Reading a nanobody interface on the plant protein Pcc1

The target is Pcc1, described as a transcription factor, from the land plant group Euphyllophyta; the chain used here may be one domain of it. Pcc1 is best known as a small subunit of the KEOPS complex, which helps modify transfer RNA. The binder is a nanobody, a single antibody domain that reaches its target mainly through three loops, CDR1 to CDR3. Every structure and every binding effect described here is computed; none has been measured.

Target sequence: MSPSHSLELKVEYPSEAMAEVVRAALAVDDELQPDKVKRDMYVEGNILSINFKANEARYLRASFSAFMDVLVLATRTIEEFGPAYKLAAV

Starting binder sequence: QVQLVESGGGSVQAGGSLRLSCAASGTISSFGHVGWFRQAPGKEREGVAALRRGIHASYYADSVKGRFTVSLDNAKNTVYLQMNSLKPEDTALYYCAATYDDDIDPFDEDDYDYWGQGTQVTVSA

Computed backbone of the complex, before any changes:
Amino acid sequence: MSPSHSLELKVEYPSEAMAEVVRAALAVDDELQPDKVKRDMYVEGNILSINFKANEARYLRASFSAFMDVLVLATRTIEEFGPAYKLAAV
Amino acid sequence: QVQLVESGGGSVQAGGSLRLSCAASGTISSFGHVGWFRQAPGKEREGVAALRRGIHASYYADSVKGRFTVSLDNAKNTVYLQMNSLKPEDTALYYCAATYDDDIDPFDEDDYDYWGQGTQVTVSA
């Protein structure tokens, strides 16, 4: 069995509430290839942590890249519309 | 031309801590990514940790998660790698790397444009 390929991503937000809003919004976004990549996500304080694990680097890179696109969009959307924005209400 | 200089390497016993520094001749906070790579003798260079400034994100290889922390100090124009609970397998030459690009694979060395000369970390059993 080849070694697992993995990485941890940590994103700091201004508050725990904002980290949780982002986590909740991203939780509805399914992993593109769930039989190839495992993704685990949680909030501790104001930090959103995401762990990726795959058997092959190419699947890890693809999943990470797709996830980052959505993460950046969600983060910028919240920043642009201020504290009143409610991603979790979706 | 941007120049990066690593410092803070040295020898420690297993379980010890070291903090590496990466200083830039320009403004380090202008980079989209700053990454740390390491190369152990006889092995390929591998990504260890990286920082993406625009969204306050940090990335960690599984082998170092929970032990290493990357951070940026704008006032000192320096990126740090705090290394705790060091193991002999962490022994390597550690490099700082940077790019202005935001859309990269943070652990793909080919995506980084500027590199330091490296600082040696040696962890004895």
């Amino acid at each position: 069995m080849s070694p697992s390929h993995s990485l941890e991503l940590k994103v700091e937000y201004p508050s725990e509430a904002m980290a949780e809003v982002v986590r909740a919004a991203l939780a509805v976004d399914d992993e593109l290839q769930p039989d190839k990549v495992k993704r685990d996500m949680y909030v501790e304080g104001n930090i959103l942590s995401i762990n990726f694990k795959a058997n092959e680097a190419r699947y890890l890179r693809a999943s990470f890249s797709a996830f980052m696109d959505v993460l950046v969009l969600a983060t910028r959307t919240i920043e642009e519309f201020g504290p009143a924005y409610k991603l979790a209400a979706v | 031309q941007v120049q990066l200089v690593e410092s803070g390497g040295g020898s420690v016993q297993a379980g010890g801590s070291l903090r590496l520094s990466c200083a830039a001749s320009g403004t380090i906070s202008s980079f989209g990514h700053v990454g740390w790579f390491r190369q152990a003798p006889g092995k390929e260079r591998e990504g260890v940790a990286a920082l993406r400034r625009g969204i306050h994100a940090s990335y960690y290889a599984d082998s170092v998660k929970g032990r290493f922390t990357v951070s940026l100090d704008n006032a000192k124009n320096t990126v740090y790698l705090q290394m705790n609970s060091l193991k002999p397998e962490d022994t390597a030459l550690y490099y700082c790397a940077a790019t202005y690009d935001d859309d990269i694979d943070p652990f793909d060395e080919d995506d980084y444009d500027y590199w330091g000369q490296g600082t040696q970390v040696t962890v004895s059993a």

Residues are numbered sequentially along each chain as shown.

The site on the target has two parts. One is a strand, Ser6 to Glu12, with Asn51 and Lys53 on strands nearby. The other is a helix offering Arg61, Phe64, Ser65, Met68, Leu71 and Val72. Leu7, Leu9, Phe64 and Met68 are greasy, while Lys10 and Arg61 are positively charged. In the starting model, the binder's CDR2 runs along the strand: the backbones of His56, Ser58 and Tyr60 hydrogen-bond with the backbones of target Glu12, Lys10 and Glu8. Binder Tyr59 reaches the greasy patch, and CDR3 lies near Arg61 and Phe64.

Trial 1. What is Ser58Ala, in CDR2, likely to do to binding?
Prediction: likely diminish it. Position 58 holds target Lys10 through a backbone hydrogen bond, and that bond is still there with alanine. Only the small polar side chain goes, and the contacts don't explain the loss. The starting design remains the best design so far.

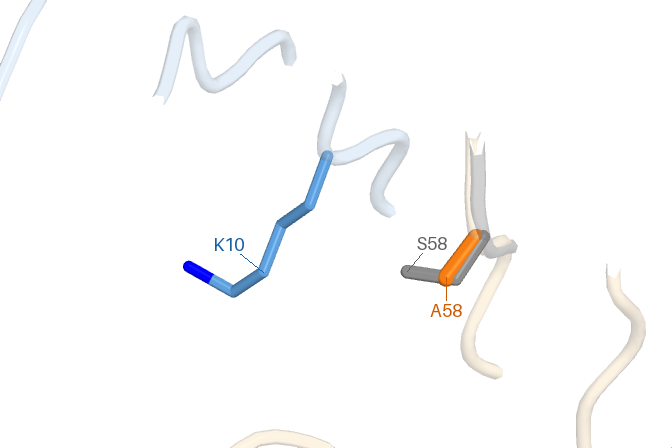
Ser58Ala in close-up beside target Lys10, with the old side chain gray, the new one orange and the target's residue blue. In every panel, a dashed line is a polar contact in that particular model; a bond that most other predictions lack is treated as absent in the text.

Trial 2. Would the binder bind better or worse after Arg52Leu, in CDR2?
Prediction: much worse, apparently. Arg52 lies against target Met68. With leucine, the modelling no longer settles on a reliable placement for the binder, so no new contact can be read. Leucine is greasy enough for Met68, but it is shorter and uncharged, which may be what costs the binder here. The mutation is dropped.

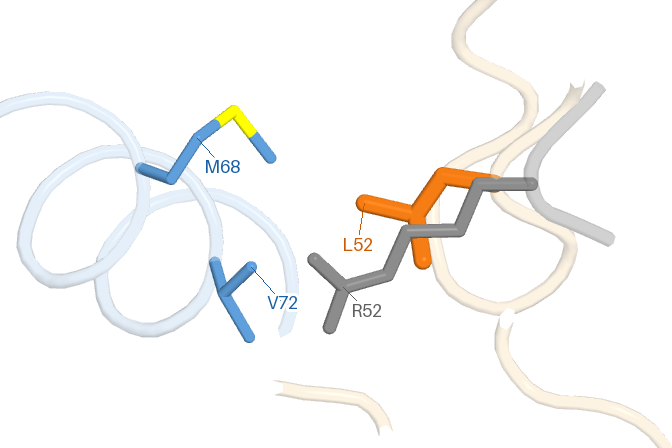
Arg52Leu in close-up, with target Met68 and Val72.

Trial 3. Would you be able to tell me whether Ser58Trp damages the interface between this binder and the target?
Prediction: yes, binding likely suffers. The backbone bond to Lys10 persists, and the large ring gains contact with target Lys10, Glu12 and Ile47. Elsewhere, binder Ala57 now touches Val11 and binder Asp102 forms a salt bridge with Arg76. More contact is not better binding here; perhaps tryptophan's bulk costs more than it earns. The starting design stays in place.

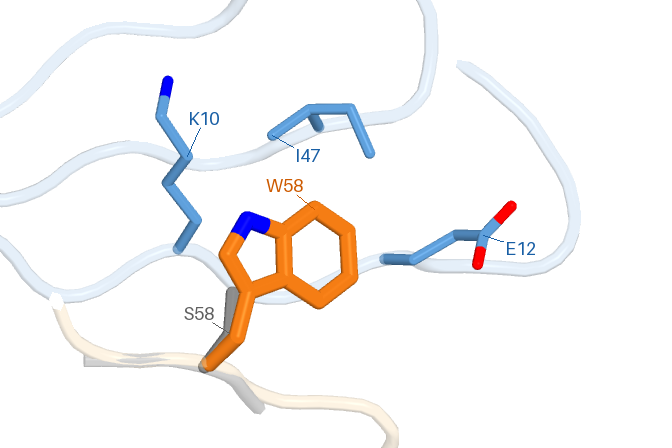
Ser58Trp in close-up, with target Lys10, Glu12 and Ile47.

Trial 4. Could you give me your verdict on Ser58Ile + Tyr59Asn, two neighbors in CDR2: a help, a hindrance, or neither?
Prediction: a serious hindrance. Before the change, Tyr59 rests on target Leu9, Phe64 and Met68, while Ser58 contributes its backbone bond to Lys10. Afterward, the binder's position can't be modelled with confidence. Small, polar asparagine is a plausible poor match for a greasy patch, but the pair can't be separated. Neither mutation is kept.

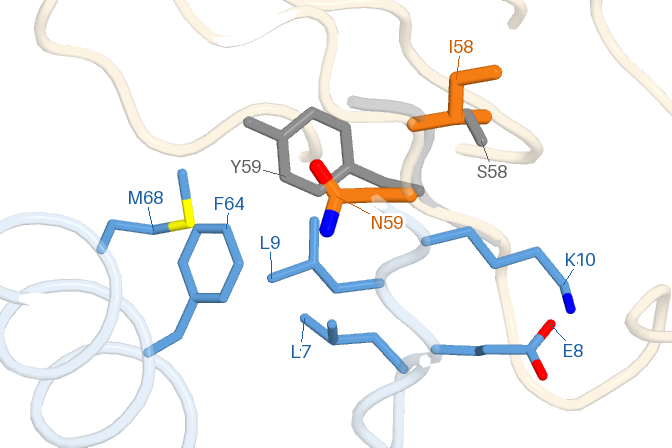
Ser58Ile and Tyr59Asn laid onto the earlier design's pose, with target Leu7, Glu8, Leu9, Lys10, Phe64 and Met68.

Trial 5. Explain what Arg53Pro + Ser58Tyr, both in CDR2, does to the binding of the binder.
Prediction: it enhances binding. Position 53 has no steady contact with the target before or after. Tyr58 keeps the backbone bond to Lys10 and adds its ring against that residue, a reasonable partner for a long lysine side chain. Ile55 loses its packing against Val72, while binder Asp103 no longer sits near the like charge of target Asp69. The gain belongs to the pair, since neither mutation is tested alone. Both carry forward in the new best design.

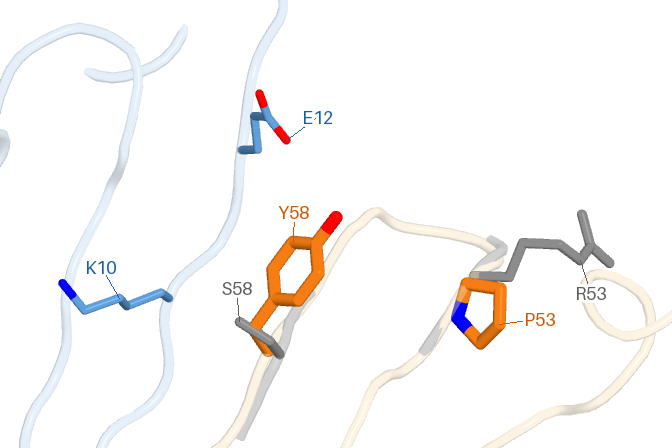
Arg53Pro and Ser58Tyr in close-up, with target Lys10 and Glu12.

Trial 6. Compare the Tyr59Lys + Asp111Glu variant with the best design so far: which binds the target more tightly?
Prediction: the reference does, by a wide margin. In it, CDR2's Tyr59 covers target Leu9 and Phe64, and CDR3's Asp111 forms a salt bridge with Arg61. The variant has no dependable modelled placement. A charged lysine probably suits the greasy patch badly, whereas glutamate at least keeps the negative charge; still, the loss is shared. The best design is unchanged.

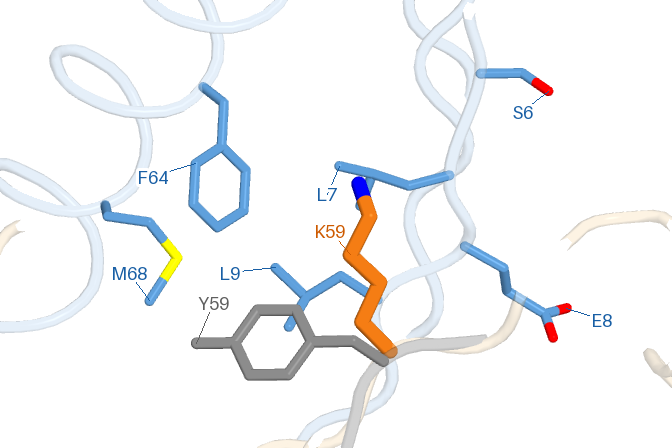
Tyr59Lys laid onto the earlier design's pose, with target Ser6, Leu7, Glu8, Leu9, Phe64 and Met68.

Trial 7. What is Arg52Ser + Asp103Ser, one mutation in CDR2 and one in CDR3, likely to do to binding?
Prediction: likely diminish it greatly. Arg52 makes only light contact with target Met68 and Val72, and Ser52 makes none that lasts. Asp103 grazes Arg61 and Ser65; Ser103 grazes Ser65 and Asp69 instead. Both positions lose a charge, which may matter more than the faint contacts suggest. Neither serine is kept.

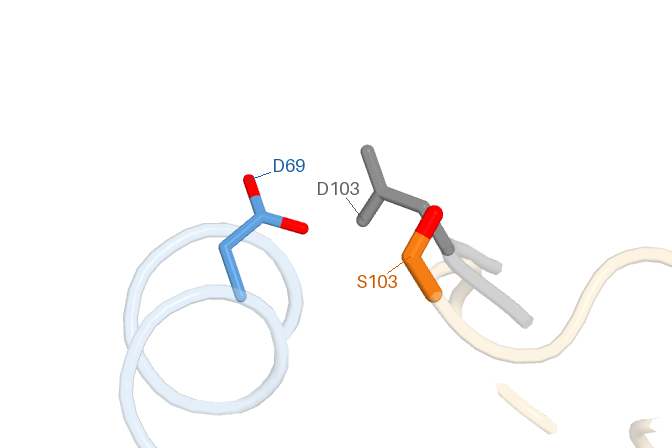
Asp103Ser in close-up near target Asp69, with the old binder laid onto the new pose.

Trial 8. Would the binder bind better or worse after Tyr58Glu, in CDR2?
Prediction: worse, apparently. The backbone bond to Lys10 survives, but the ring's packing on that lysine disappears. Opposite charges might be expected to attract, yet the model shows no salt bridge, so the lost aromatic surface is the likelier reason. Tyr58 stays.

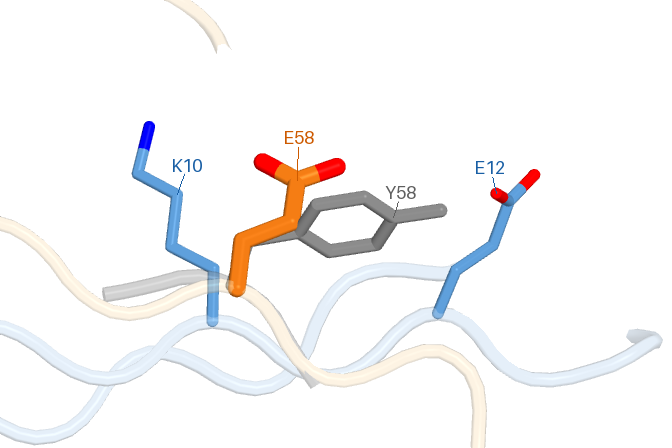
Tyr58Glu in close-up, with target Lys10 and Glu12.

Trial 9. Would you be able to tell me whether Ile104Phe, in CDR3, damages the interface between this binder and the target?
Prediction: yes, binding likely suffers. Ile104 brushes target Arg61 and Phe64, and Phe104 keeps no steady contact with either. Both side chains are greasy, so the larger size of phenylalanine may be the problem. Ile104 remains in the best design.

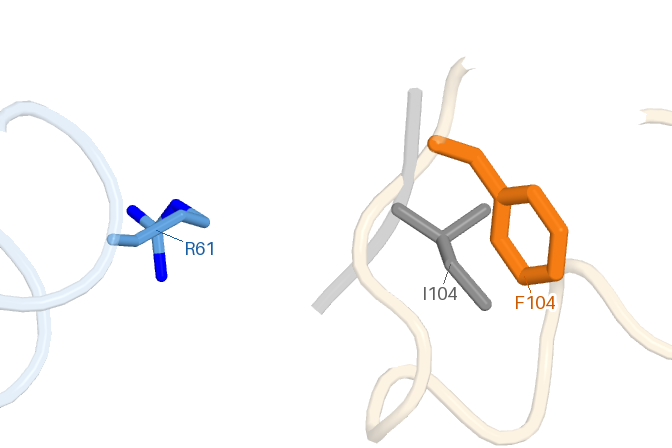
Ile104Phe in close-up, with target Arg61.

Trial 10. Could you give me your verdict on Arg52Pro + Tyr58Thr, both in CDR2: a help, a hindrance, or neither?
Prediction: a severe hindrance. Arg52 lightly touches target Met68 and Val72, and Tyr58 holds Lys10 with both backbone and ring. The variant can't be placed reliably. Each mutation trades a large side chain for a smaller one, a likely loss of reach, though their shares can't be told apart. Both are dropped.

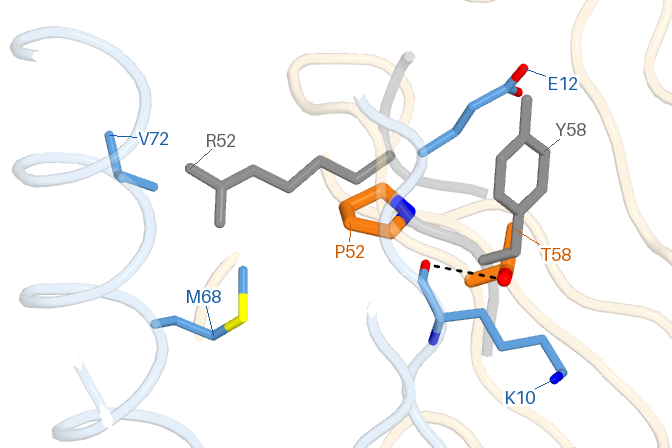
Arg52Pro and Tyr58Thr in close-up, with target Lys10, Glu12, Met68 and Val72.

Trial 11. Explain what His56Asn + Tyr58Trp, again in CDR2, does to the binding of the binder.
Prediction: it impairs binding. Both backbone bonds persist, position 56 to target Glu12 and position 58 to Lys10. Asn56 also leans on Glu12, and Trp58 spreads over Lys10, Glu12 and Ile47. The added contacts don't explain the decline; tryptophan's extra bulk is one possible cost. His56 and Tyr58 stay.

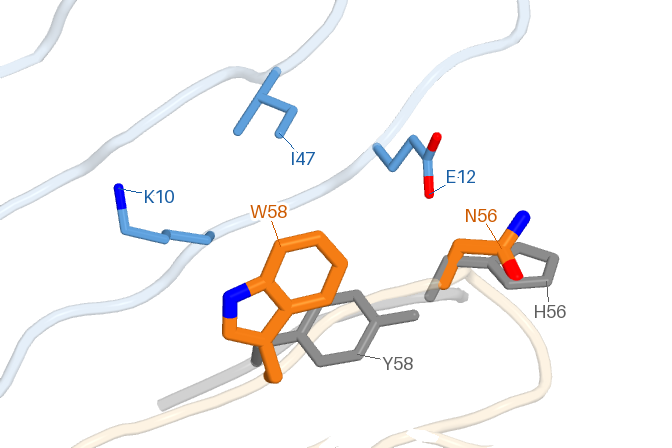
His56Asn and Tyr58Trp in close-up, with target Lys10, Glu12 and Ile47.

Trial 12. Compare the Asp103Ile variant with the best design so far: which binds the target more tightly?
Prediction: the reference does. Its Asp103, in CDR3, lightly touches target Arg61 and Ser65, and isoleucine holds neither steadily. Losing a negative charge near positive Arg61 is a plausible reason. Asp103 is retained.

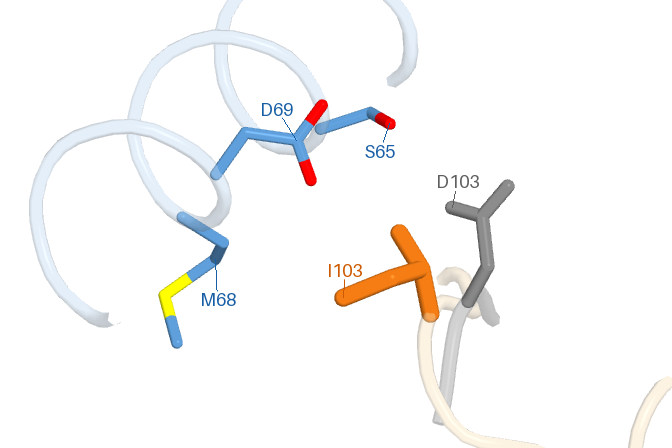
Asp103Ile in close-up, with target Ser65, Met68 and Asp69.

Trial 13. What is Tyr59Phe, in CDR2, likely to do to binding?
Prediction: likely enhance it. Tyr59 packs against target Leu9 and Phe64; Phe59 keeps both and adds Met68. The mutation removes only a hydroxyl, leaving a fully greasy ring that probably suits these greasy neighbors better. Phe59 carries forward in the new best design.

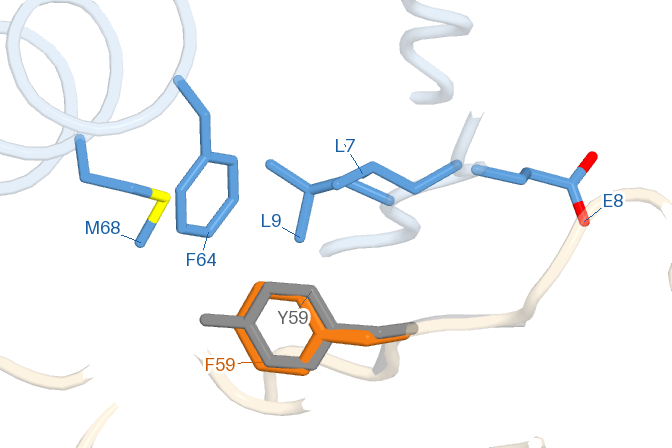
Tyr59Phe in close-up, with target Leu7, Glu8, Leu9, Phe64 and Met68.

Trial 14. Would the binder bind better or worse after Ile55Met + Asp105Ile, in CDR2 and CDR3?
Prediction: neither, it should be similar. Ile55 grazes target Val11, Glu12, Met68, Leu71 and Val72, while Met55 settles on Leu71, Val72 and Thr75. Asp105 barely meets Arg61, and Ile105 lies against both Arg61 and Phe64. The firmer contacts bring no clear gain, and one mutation could be masking the other. The best design is unchanged.

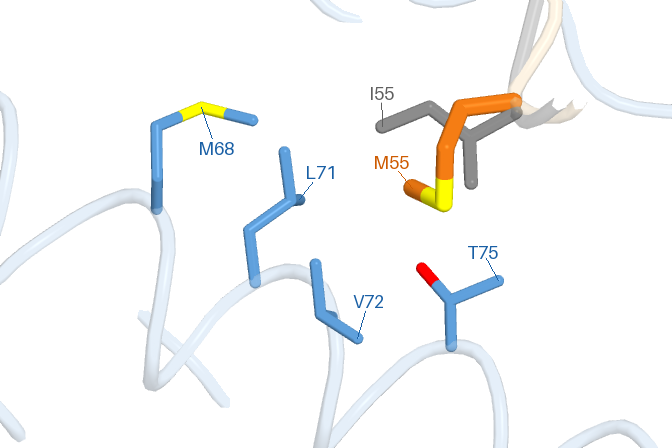
Ile55Met in close-up, with target Met68, Leu71, Val72 and Thr75.

Trial 15. Would you be able to tell me whether Asp105Gln, in CDR3, damages the interface between this binder and the target?
Prediction: no, it likely benefits binding. Asp105 makes only faint contact with target Arg61. Gln105's side chain hydrogen-bonds to the backbone of Arg61 and to Ser65, and also packs on Arg61. A longer, neutral, polar side chain seems to use this spot more fully than a short charged one. Gln105 carries forward in the new best design.

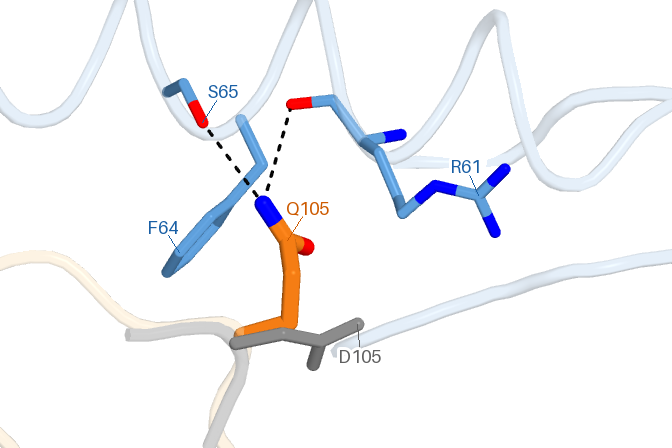
Asp105Gln in close-up, with target Arg61, Phe64 and Ser65.

Trial 16. Could you give me your verdict on Phe59Leu + Phe107His, in CDR2 and CDR3: a help, a hindrance, or neither?
Prediction: a hindrance. Phe59 covers target Leu7, Leu9, Phe64 and Met68; Leu59 gives up Met68. Phe107 packs on Leu7, which His107 only grazes. Binder Tyr60 gains contact with Glu8. Replacing two greasy rings with a smaller and a more polar side chain likely weakens the greasy contact, but the shares are unknown. Both phenylalanines stay.

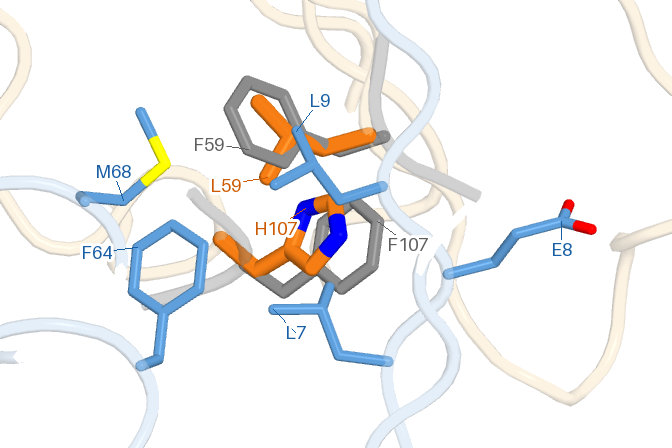
Phe59Leu and Phe107His in close-up, with target Leu7, Glu8, Leu9, Phe64 and Met68.

Trial 17. Explain what Ile55Leu, in CDR2, does to the binding of the binder.
Prediction: it leaves binding about unchanged. Ile55's light touches on target Val11, Glu12, Met68, Leu71 and Val72 give way to packing on Thr75, while binder Phe59 loses its contact with Met68. The two side chains are alike in size and greasiness, which fits the level result. Ile55 is kept.

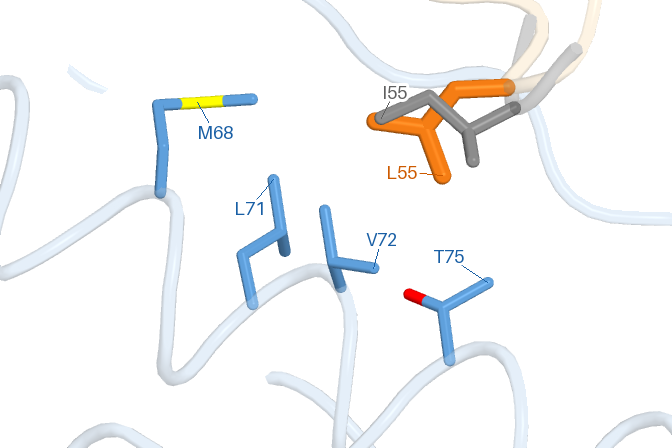
Ile55Leu in close-up, with target Met68, Leu71, Val72 and Thr75.

Trial 18. Compare the Pro106Lys variant with the best design so far: which binds the target more tightly?
Prediction: the reference does, by far. Its Pro106, in CDR3, rests on target Phe64, and lysine finds no steady contact. The neighbors shift too: Gln105 leaves Arg61 for Phe64 and Met68, Phe107 moves onto Arg61, and binder Lys65 loses its hydrogen bond to Asn51. A positive charge is probably unwelcome beside greasy Phe64. Pro106 stays.

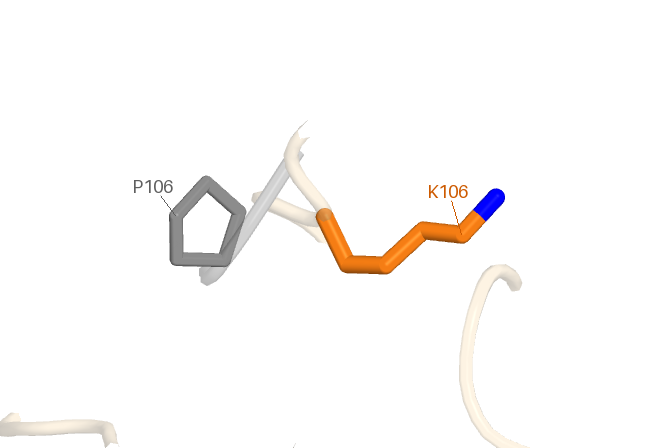
Pro106Lys in close-up, with the old binder laid onto the new pose and no target residue near enough to be drawn.

Trial 19. What is Tyr58Thr + Gln105Asp, in CDR2 and CDR3, likely to do to binding?
Prediction: likely diminish it. Thr58 keeps the backbone bond to target Lys10 but loses the ring's packing. Asp105 forms a salt bridge with Arg61, yet gives up Gln105's packing and its hydrogen bonds to Arg61's backbone and Ser65. The new charge pairing doesn't appear to repay these combined losses. Tyr58 and Gln105 stay.

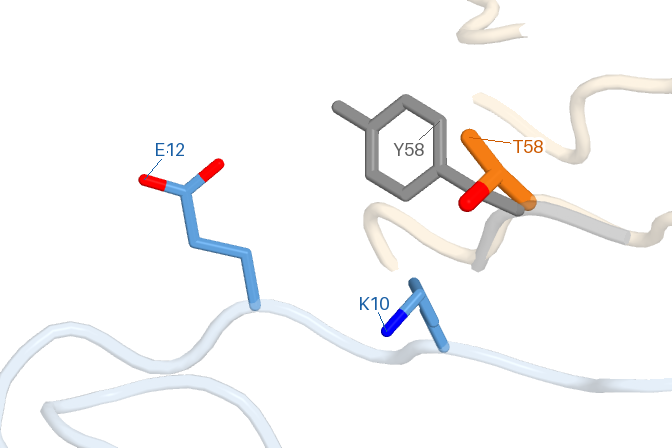
Tyr58Thr in close-up, with target Lys10 and Glu12.

The overall best is therefore the design from trial 15. It carries Arg53Pro, Ser58Tyr, Tyr59Phe and Asp105Gln, and is predicted to bind far better than the start.

Final binder sequence: QVQLVESGGGSVQAGGSLRLSCAASGTISSFGHVGWFRQAPGKEREGVAALRPGIHAYFYADSVKGRFTVSLDNAKNTVYLQMNSLKPEDTALYYCAATYDDDIQPFDEDDYDYWGQGTQVTVSA

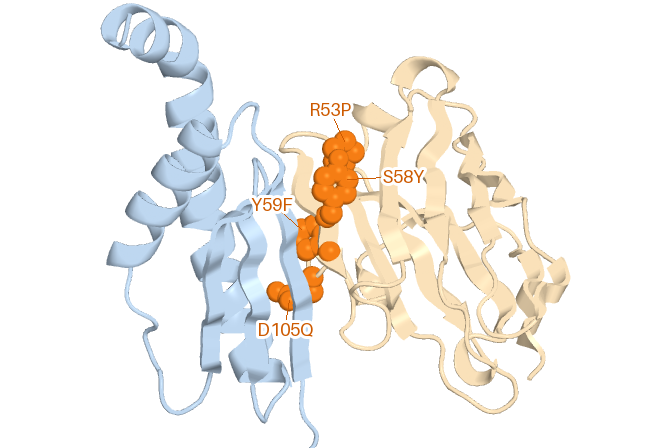
The whole final complex, with the target pale blue, the binder pale orange and the side chains that differ from the start shown as orange spheres.

What this target wants from a binder

The predictions favor a CDR2 that runs along the target's strand, with the backbones of positions 56, 58 and 60 bonded to Glu12, Lys10 and Glu8. That backbone pairing is not enough alone, since several weaker variants keep it.

At position 58, they favor tyrosine, whose ring lies on Lys10, although its gain arrives together with Arg53Pro. Alanine and tryptophan fall below serine, and glutamate falls below tyrosine. At position 59, a greasy aromatic ring is favored over Leu7, Leu9, Phe64 and Met68, with phenylalanine ahead of tyrosine. Lysine, asparagine and leucine all appear in losing pairs there.

In CDR3, position 105 favors glutamine, a neutral side chain that can hydrogen-bond beside Arg61 and Ser65. Pro106 belongs against Phe64, and lysine there is best avoided. Keeping Ile104 and Asp103 is also favored, as is Phe107 on Leu7, though Phe107 is tested only in a pair.

Arg52 deserves caution: its contacts look faint, yet leucine is far worse, and so are the pairs containing serine or proline. Position 55 is more forgiving, with leucine level with isoleucine. At the edge of the site, Asp62 bonds to Ser6 and Lys65 to Asn51; neither is varied, so keeping them is simply the cautious choice.

Above all, the predictions favor matching side chains to their surroundings over piling up contacts: greasy rings for the greasy patch, and polar groups where they can form hydrogen bonds.